# Interface mutations in a nanobody designed against a DUF982 protein

Target, a DUF982 domain-containing protein from Hyphomicrobiales: MRPVSVLVGLGVPVDITSVLDAYQLLNDWPVHSRDISHSIALNACKGVLTGEIETETARGLFMAFAKKHDLLAPETIPVLRHRHGGGSLRAQ

Starting nanobody: EVQLVESGGGLVQAGGSLRLSCAASGFTESRKASGWYRQAPGKQRVVVASIFLFDATYYSNSVKGRFTISRDNAKNTVYLQMNSLKPEDTAVYYCAKSTSVIADDNEDDWQYWGQGTQVTVSS

The predicted pose of the binder on its target:
């Protein structure tokens, strides 16, 4: 799945890189905050896991859920490059 | 019912280290947000470190690089390794757990709290 960056709390970004990870987030979502966008996204992720829905369709519906709930990390937020252990100056 | 028990607090000299533990009982949800908060006398309780879904971590600026939050899901235990301690780190430290995978510093996001453990850093 093409990554979707979401904020998990206190401004911390996490990349959702699989439908299974998106499903786990939706399945653990607080019950009193579950709206129509949550139901649509959850069912779409289930459909991918059963082979009935395309991954891109579920990704789009998950992004709509995330946008509605203000979870999307801005695409231009620098994930501070806290890479260490190599001294690699840059990737090409 | 979920109970959170902190341990590992005490008196330590500046520059020293402590490791706090927070054991959860009566609950098995290990993937949700956990955090450490601290409250100095006469001050508001503030976030120190949090661990979220997929082990993503947050550190307040005052502790970043010195403190490390981690968890052991098999033991339902969250740890705070505190290194290079300073007198300003003196506080009661609380662990907290959320029933949500998304949790901020809003107290409604944190449903369970421990009793607190005293950390005192002498100069």
């Amino acid at each position: 799945m093409r990554p979707v960056s979401v904020l998990v709390g206190l401004g911390v970004p996490v990349d959702i890189t699989s439908v299974l990870d998106a499903y786990q987030l939706l399945n653990d979502w607080p019950v009193h905050s579950r709206d129509i966008s949550h139901s649509i996204a959850l069912n779409a992720c289930k459909g991918v896991l059963t082979g009935e829905i395309e991954t891109e369709t579920a990704r789009g519906l998950f992004m709509a859920f995330a946008k509605k709930h203000d979870l999307l990390a801005p695409e231009t937020i620098p994930v501070l490059r806290h890479r260490h252990g190599g001294g690699s100056l840059r990737a090409q | 019912e979920v109970q959170l028990v902190e341990s590992g607090g005490g008196l330590v000299q500046a520059g020293g280290s402590l490791r706090l533990s927070c054991a959860a009982s009566g609950f098995t949800e290990s993937r949700k947000a956990s955090g450490w908060y601290r409250q100095a006398p006469g001050k508001q309780r503030v976030v120190v470190a949090s661990i979220f879904l997929f082990d993503a971590t947050y550190y307040s600026n005052s502790v970043k690089g010195r403190f490390t939050i981690s968890r052991d899901n098999a033991k339902n235990t969250v740890y705070l390794q505190m290194n290079s301690l300073k007198p300003e780190d003196t506080a009661v430290y609380y662990c907290a757990k959320s029933t949500s995978v998304i949790a901020d510093d809003n107290e409604d996001d944190w449903q369970y709290w421990g009793q607190g453990t005293q950390v005192t850093v002498s100069s």

The site comprised a largely nonpolar strand–loop–strand segment (target L7 to I16), a helix bearing target D21, Q24, L25 and D28, and a loop containing target W29 and P30. Numbering is sequential rather than by an antibody scheme, and residues belong to the nanobody unless assigned to the target. Every structure and binding outcome was computed, and none was measured. Each trial was built on and compared with the best design so far, termed the parent sequence.

## CDR2 and CDR3 along the strands

In trial 1, F52->V/F54->R lowered predicted binding sharply. In CDR2, F52 had covered target V8, G9, L10 and V12, while F54 lay against target V14, I16 and D21. The variant could not be placed reliably. Removing both rings probably sacrificed nonpolar contact, although their effects could not be separated.

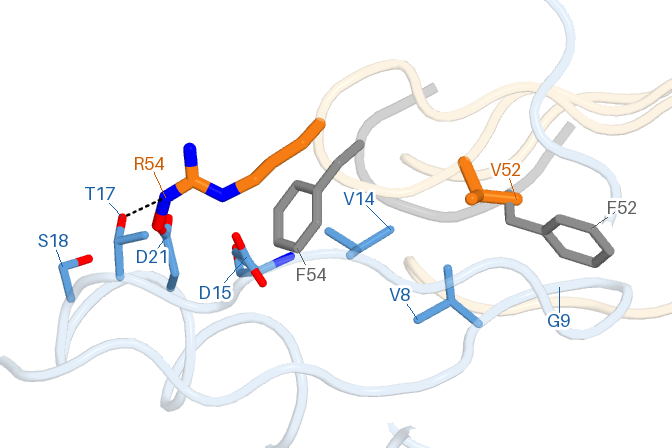
F52->V/F54->R near target V8, V14 and D21, with old side chains in gray, new ones in orange and target residues in blue. The close-ups each come from a single predicted structure, whose polar contacts are dashed; the text follows the consensus of the predictions, so the two can differ.

In trial 2, grafting F54->K/I102->V onto the parent sequence improved its modelled grip. K54 still touched target V14 and added a salt bridge to target D21 and a hydrogen bond to the target D15 backbone. Lysine plausibly suited this mixed surface by offering both a hydrocarbon stem and a positive tip. In CDR3, V102 retained target V8 and W29. Both mutations were kept.

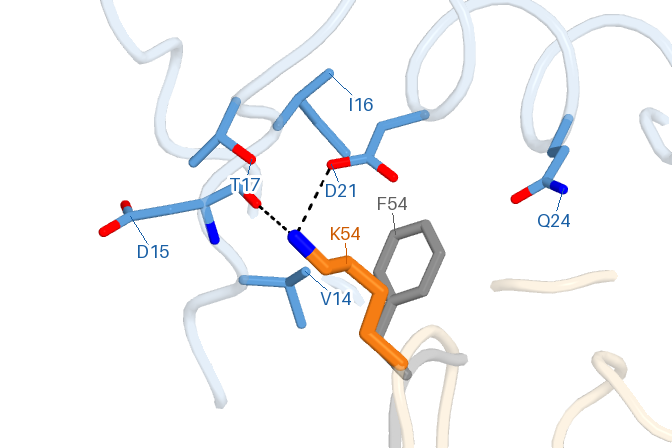
F54->K beside target V14, D15 and D21.

The trial 3 variant, T99->Y/V102->L/D104->E, was predicted to bind far less strongly than the parent sequence. T99 had only grazed the target, V102 had rested on target V8 and W29, and D104 had hydrogen-bonded to the target L10 backbone. No dependable complex emerged, but three larger side chains may have crowded CDR3.

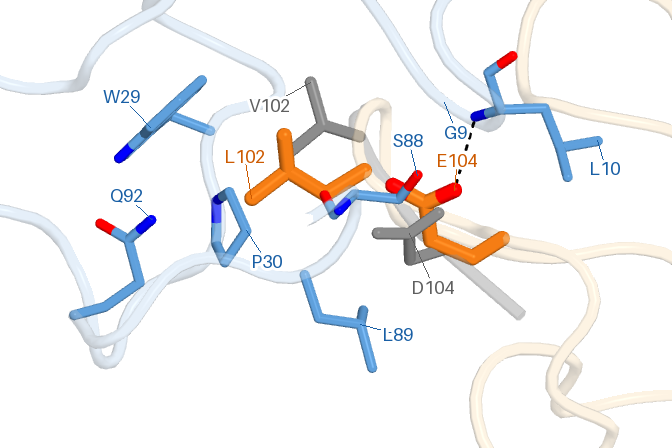
V102->L/D104->E near target G9, L10 and W29.

## CDR1 and the helix

In trial 4, E29->F/K32->G/V102->I was beneficial for predicted binding. Replacing E29 removed a negative charge near target D28, possibly relieving repulsion, although F29 made no lasting contact. G32 formed a backbone hydrogen bond to target D28, which K32 had scarcely reached, and I102 added contact with target P30. All three were carried forward, with their individual contributions unresolved.

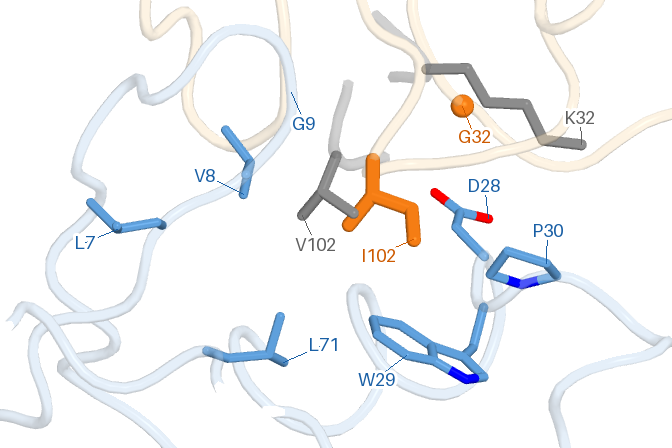
K32->G/V102->I near target V8, D28, W29 and P30.

In trial 5, R31->Y/G32->H/K54->Y sent predicted binding far below that of the parent sequence. R31 had been peripheral, whereas G32 had bonded to target D28 and K54 to target D15, T17 and D21. The variant's placement was uncertain, but tyrosine could not supply the salt bridge, and histidine may have disfavored a backbone shape accessible to glycine.

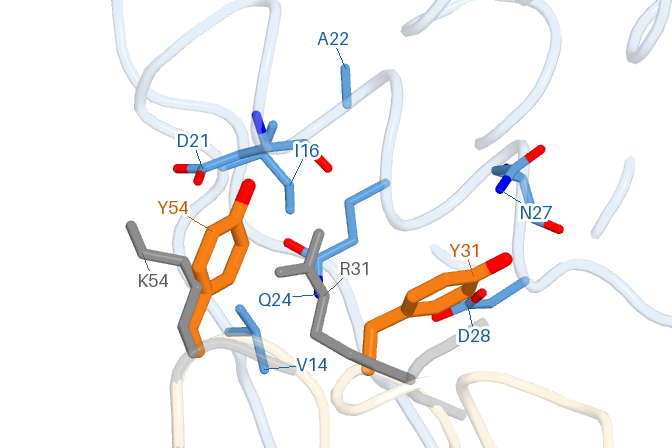
R31->Y/K54->Y overlaid on the earlier design's pose, near target D21, Q24 and D28.

## Around target L10

In trial 6, introducing D104->I/D105->V greatly loosened the modelled grip. Both aspartates had lain against target L10, and their replacements yielded no reliable arrangement. Although the neighboring leucine was nonpolar, this stretch of CDR3 may have needed polar groups for its shape or solvation.

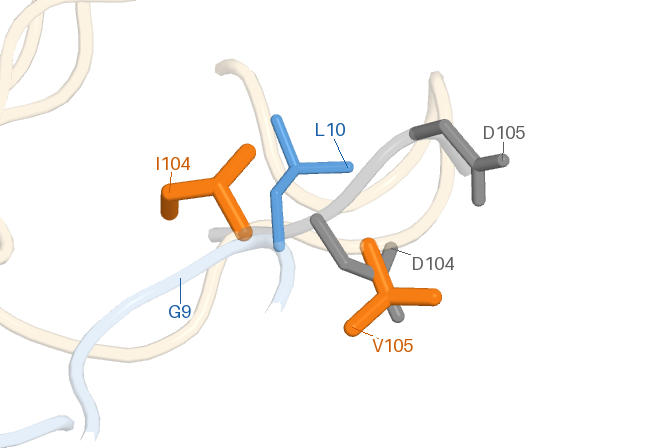
D104->I/D105->V overlaid on the earlier design's pose, beside target G9 and L10.

The trial 7 variant, F52->N/A103->G/D104->G, was expected to bind much more weakly than the parent sequence. Its contacts could not be assigned with confidence. Asparagine was probably a poor substitute for the ring covering target V8, G9, L10 and V12, and consecutive glycines may have made CDR3 too flexible.

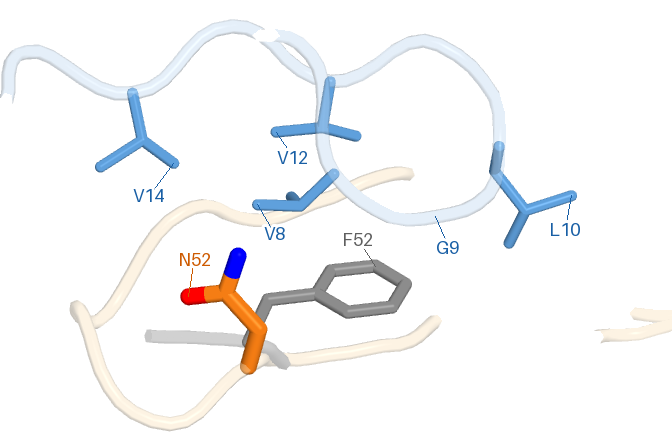
F52->N overlaid on the earlier design's pose, near target V8, L10 and V12.

## Nonpolar surfaces of the helix and strands

In trial 8, L53->F/V101->P benefited predicted binding. L53 had contacted only target L25, whereas the larger F53 also reached target I16 and Q24. P101 retained target L25, D28 and W29, but gave up valine's contact with target V8 and backbone hydrogen bonds to target G9 and D28. Broader packing and a stiffer loop may have outweighed these losses. Both mutations entered the parent sequence.

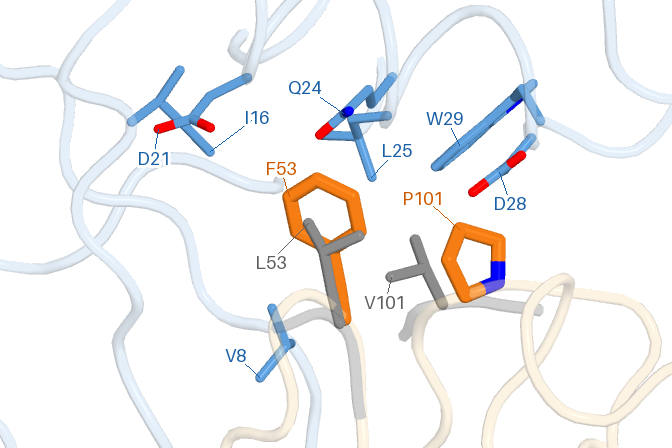
L53->F/V101->P near target I16, L25 and W29, with the old binder overlaid on the new pose.

In trial 9, A56->R/D104->M reduced computed binding steeply. R56 made fuller contact with target V12 and V14 than alanine had, and hydrogen-bonded to the target P13 backbone. M104, however, lost aspartate's hydrogen bond to the target L10 backbone, which perhaps mattered more.

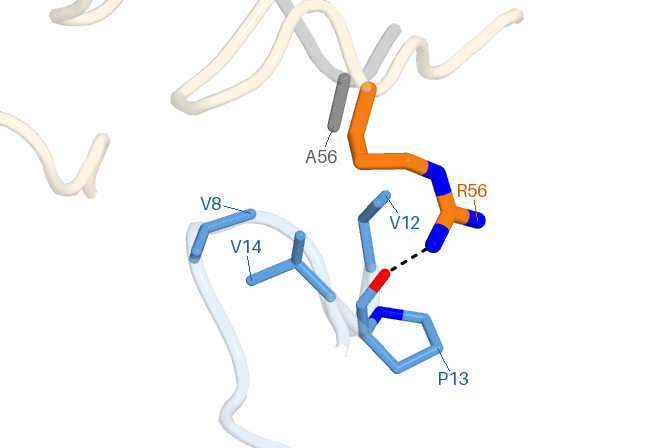
A56->R beside target V12, P13 and V14.

In trial 10, adding I102->V/N106->Q/D108->W tightened the predicted grip. V102 kept target V8 and W29 and gained target L71, suggesting that the smaller side chain seated differently. Positions 106 and 108 made no persistent target contact before or after, so any contribution from them was unexplained. All three mutations were retained.

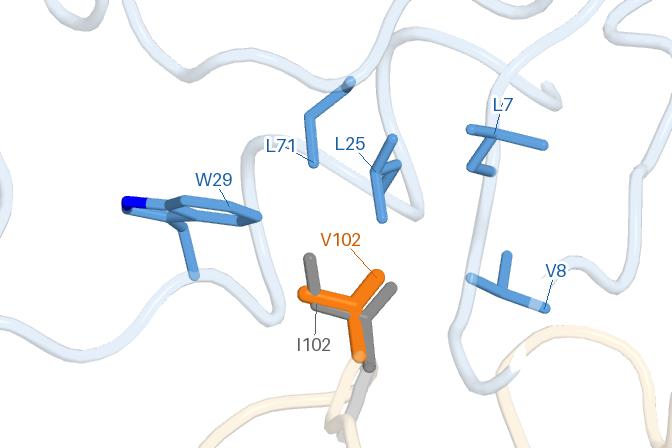
I102->V among target V8, W29 and L71.

The trial 11 variant, V102->I/Q106->N, was predicted to bind less strongly than the parent sequence. I102 lost target L71, while position 106 remained unengaged. This pointed toward valine in this background, although isoleucine had been part of the gain in trial 4.

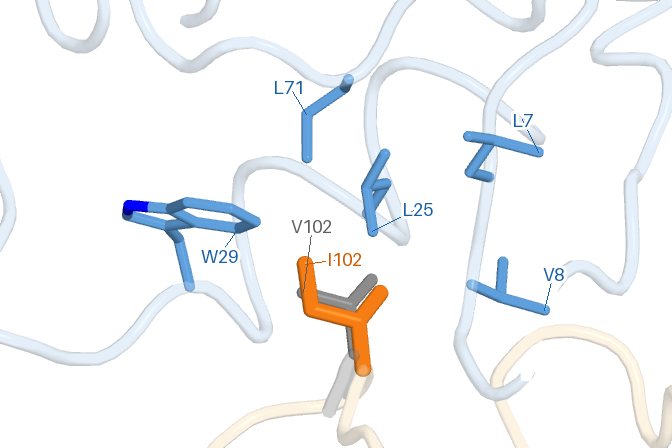
V102->I among target V8, W29 and L71.

## Backbone pairing and the flanks of the site

In trial 12, T99->P/A103->G was harmful to predicted binding. Position 99 stayed marginal, but G103 lost alanine's backbone pairing with target V8. F52 also lost target L10 and V12, and Y58 lost target V12, while new hydrogen bonds appeared at K54 and V102. Altered CDR3 flexibility may have shifted the whole interface.

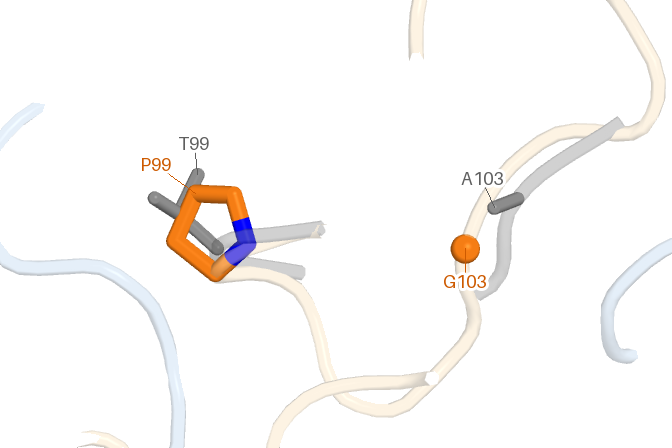
T99->P/A103->G, with the old binder overlaid on the new pose.

In trial 13, R31->Q/Y58->G brought computed binding down. Position 31 only skimmed target D28 with either side chain. Removing the Y58 ring from target L10 and V12 was the likelier cause, and a new contact between V47 and target L10 apparently did not compensate.

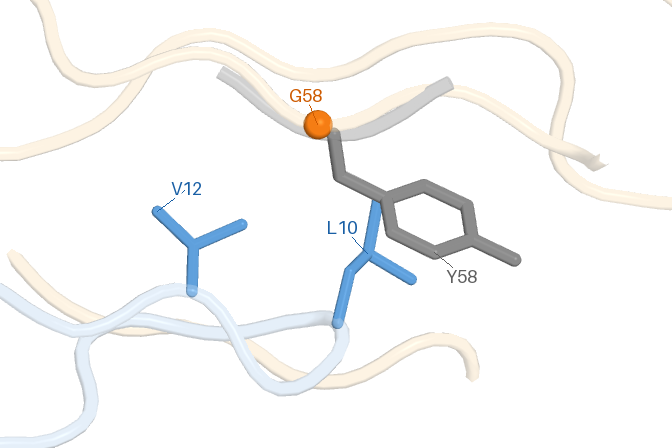
Y58->G beside target L10 and V12, with the old binder overlaid on the new pose.

## Packing shared by CDR2 and CDR3

In trial 14, grafting F52->Q/V102->I/D104->F onto the parent sequence severely weakened its modelled grip. Q52 retained only target V8, and I102 exchanged target W29 and L71 for target L25. F104 reached target L71 but lacked the hydrogen bond to target L10, and A103 no longer paired with target V8. The combined loss of packing and backbone anchoring probably accounted for the decline.

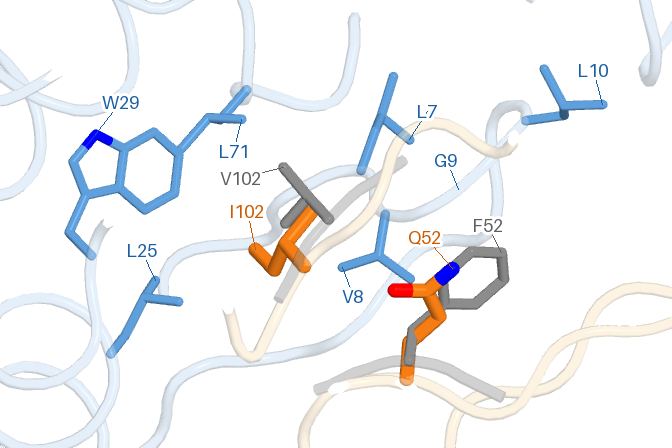
F52->Q/V102->I near target V8, L10, L25 and W29.

The trial 15 variant, P101->I/A103->L, was expected to bind far more weakly than the parent sequence. I101 lost target D28, and L103 merely brushed target G9 to G11 instead of pairing with target V8. V102 also left target V8, and D104 lost its hydrogen bond, suggesting that the added bulk displaced CDR3.

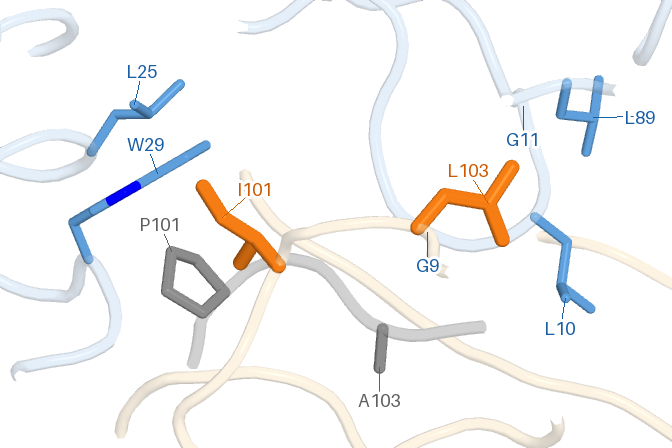
P101->I/A103->L near target L10, L25 and W29, with the old binder overlaid on the new pose.

In trial 16, K54->Y/Y58->F/V102->L was very harmful to predicted binding. No trustworthy pose was obtained. The mutations removed the charge facing target D21, deleted the Y58 hydroxyl and changed the branching of the side chain against target W29. Y54 and L102 had each appeared in an earlier steep decline, but neither was tested alone.

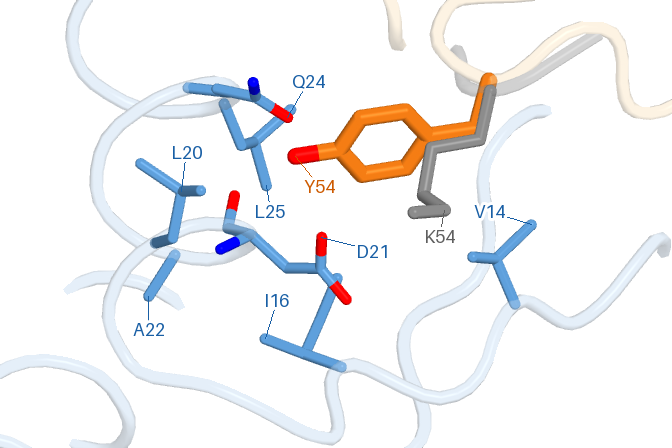
K54->Y overlaid on the earlier design's pose, near target V14, I16 and D21.

## The interface as a whole

The best design came from trial 10 and ranked far above the start, with a moderately confident predicted interface. It differed from the start by E29->F/K32->G/L53->F/F54->K/V101->P/I102->V/N106->Q/D108->W.

Final nanobody: EVQLVESGGGLVQAGGSLRLSCAASGFTFSRGASGWYRQAPGKQRVVVASIFFKDATYYSNSVKGRFTISRDNAKNTVYLQMNSLKPEDTAVYYCAKSTSPVADDQEWDWQYWGQGTQVTVSS

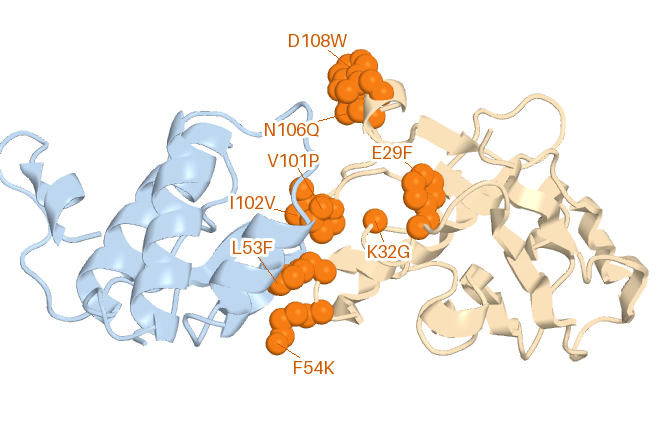
The final complex, with the target in pale blue, the binder in pale orange and side chains differing from the start as orange spheres.

Because mutations were always combined, preferences at single positions remained inferences. In CDR2, the predictions favored aromatic rings at 52 and 58 over target L10 and V12, another at 53 against target I16 and L25, and lysine at 54 opposite target D21. In CDR3, they favored compact nonpolar residues: proline at 101 on the helix, valine at 102 among target V8, W29 and L71, and alanine at 103 pairing with the target V8 backbone. Aspartate at 104, bonded to the target L10 backbone, completed the arrangement, and every variant replacing it or F52 ranked far lower. The predictions also argued against tyrosine at 54, leucine at 102, glycine or leucine at 103 and, more tentatively, a negative charge near target D28.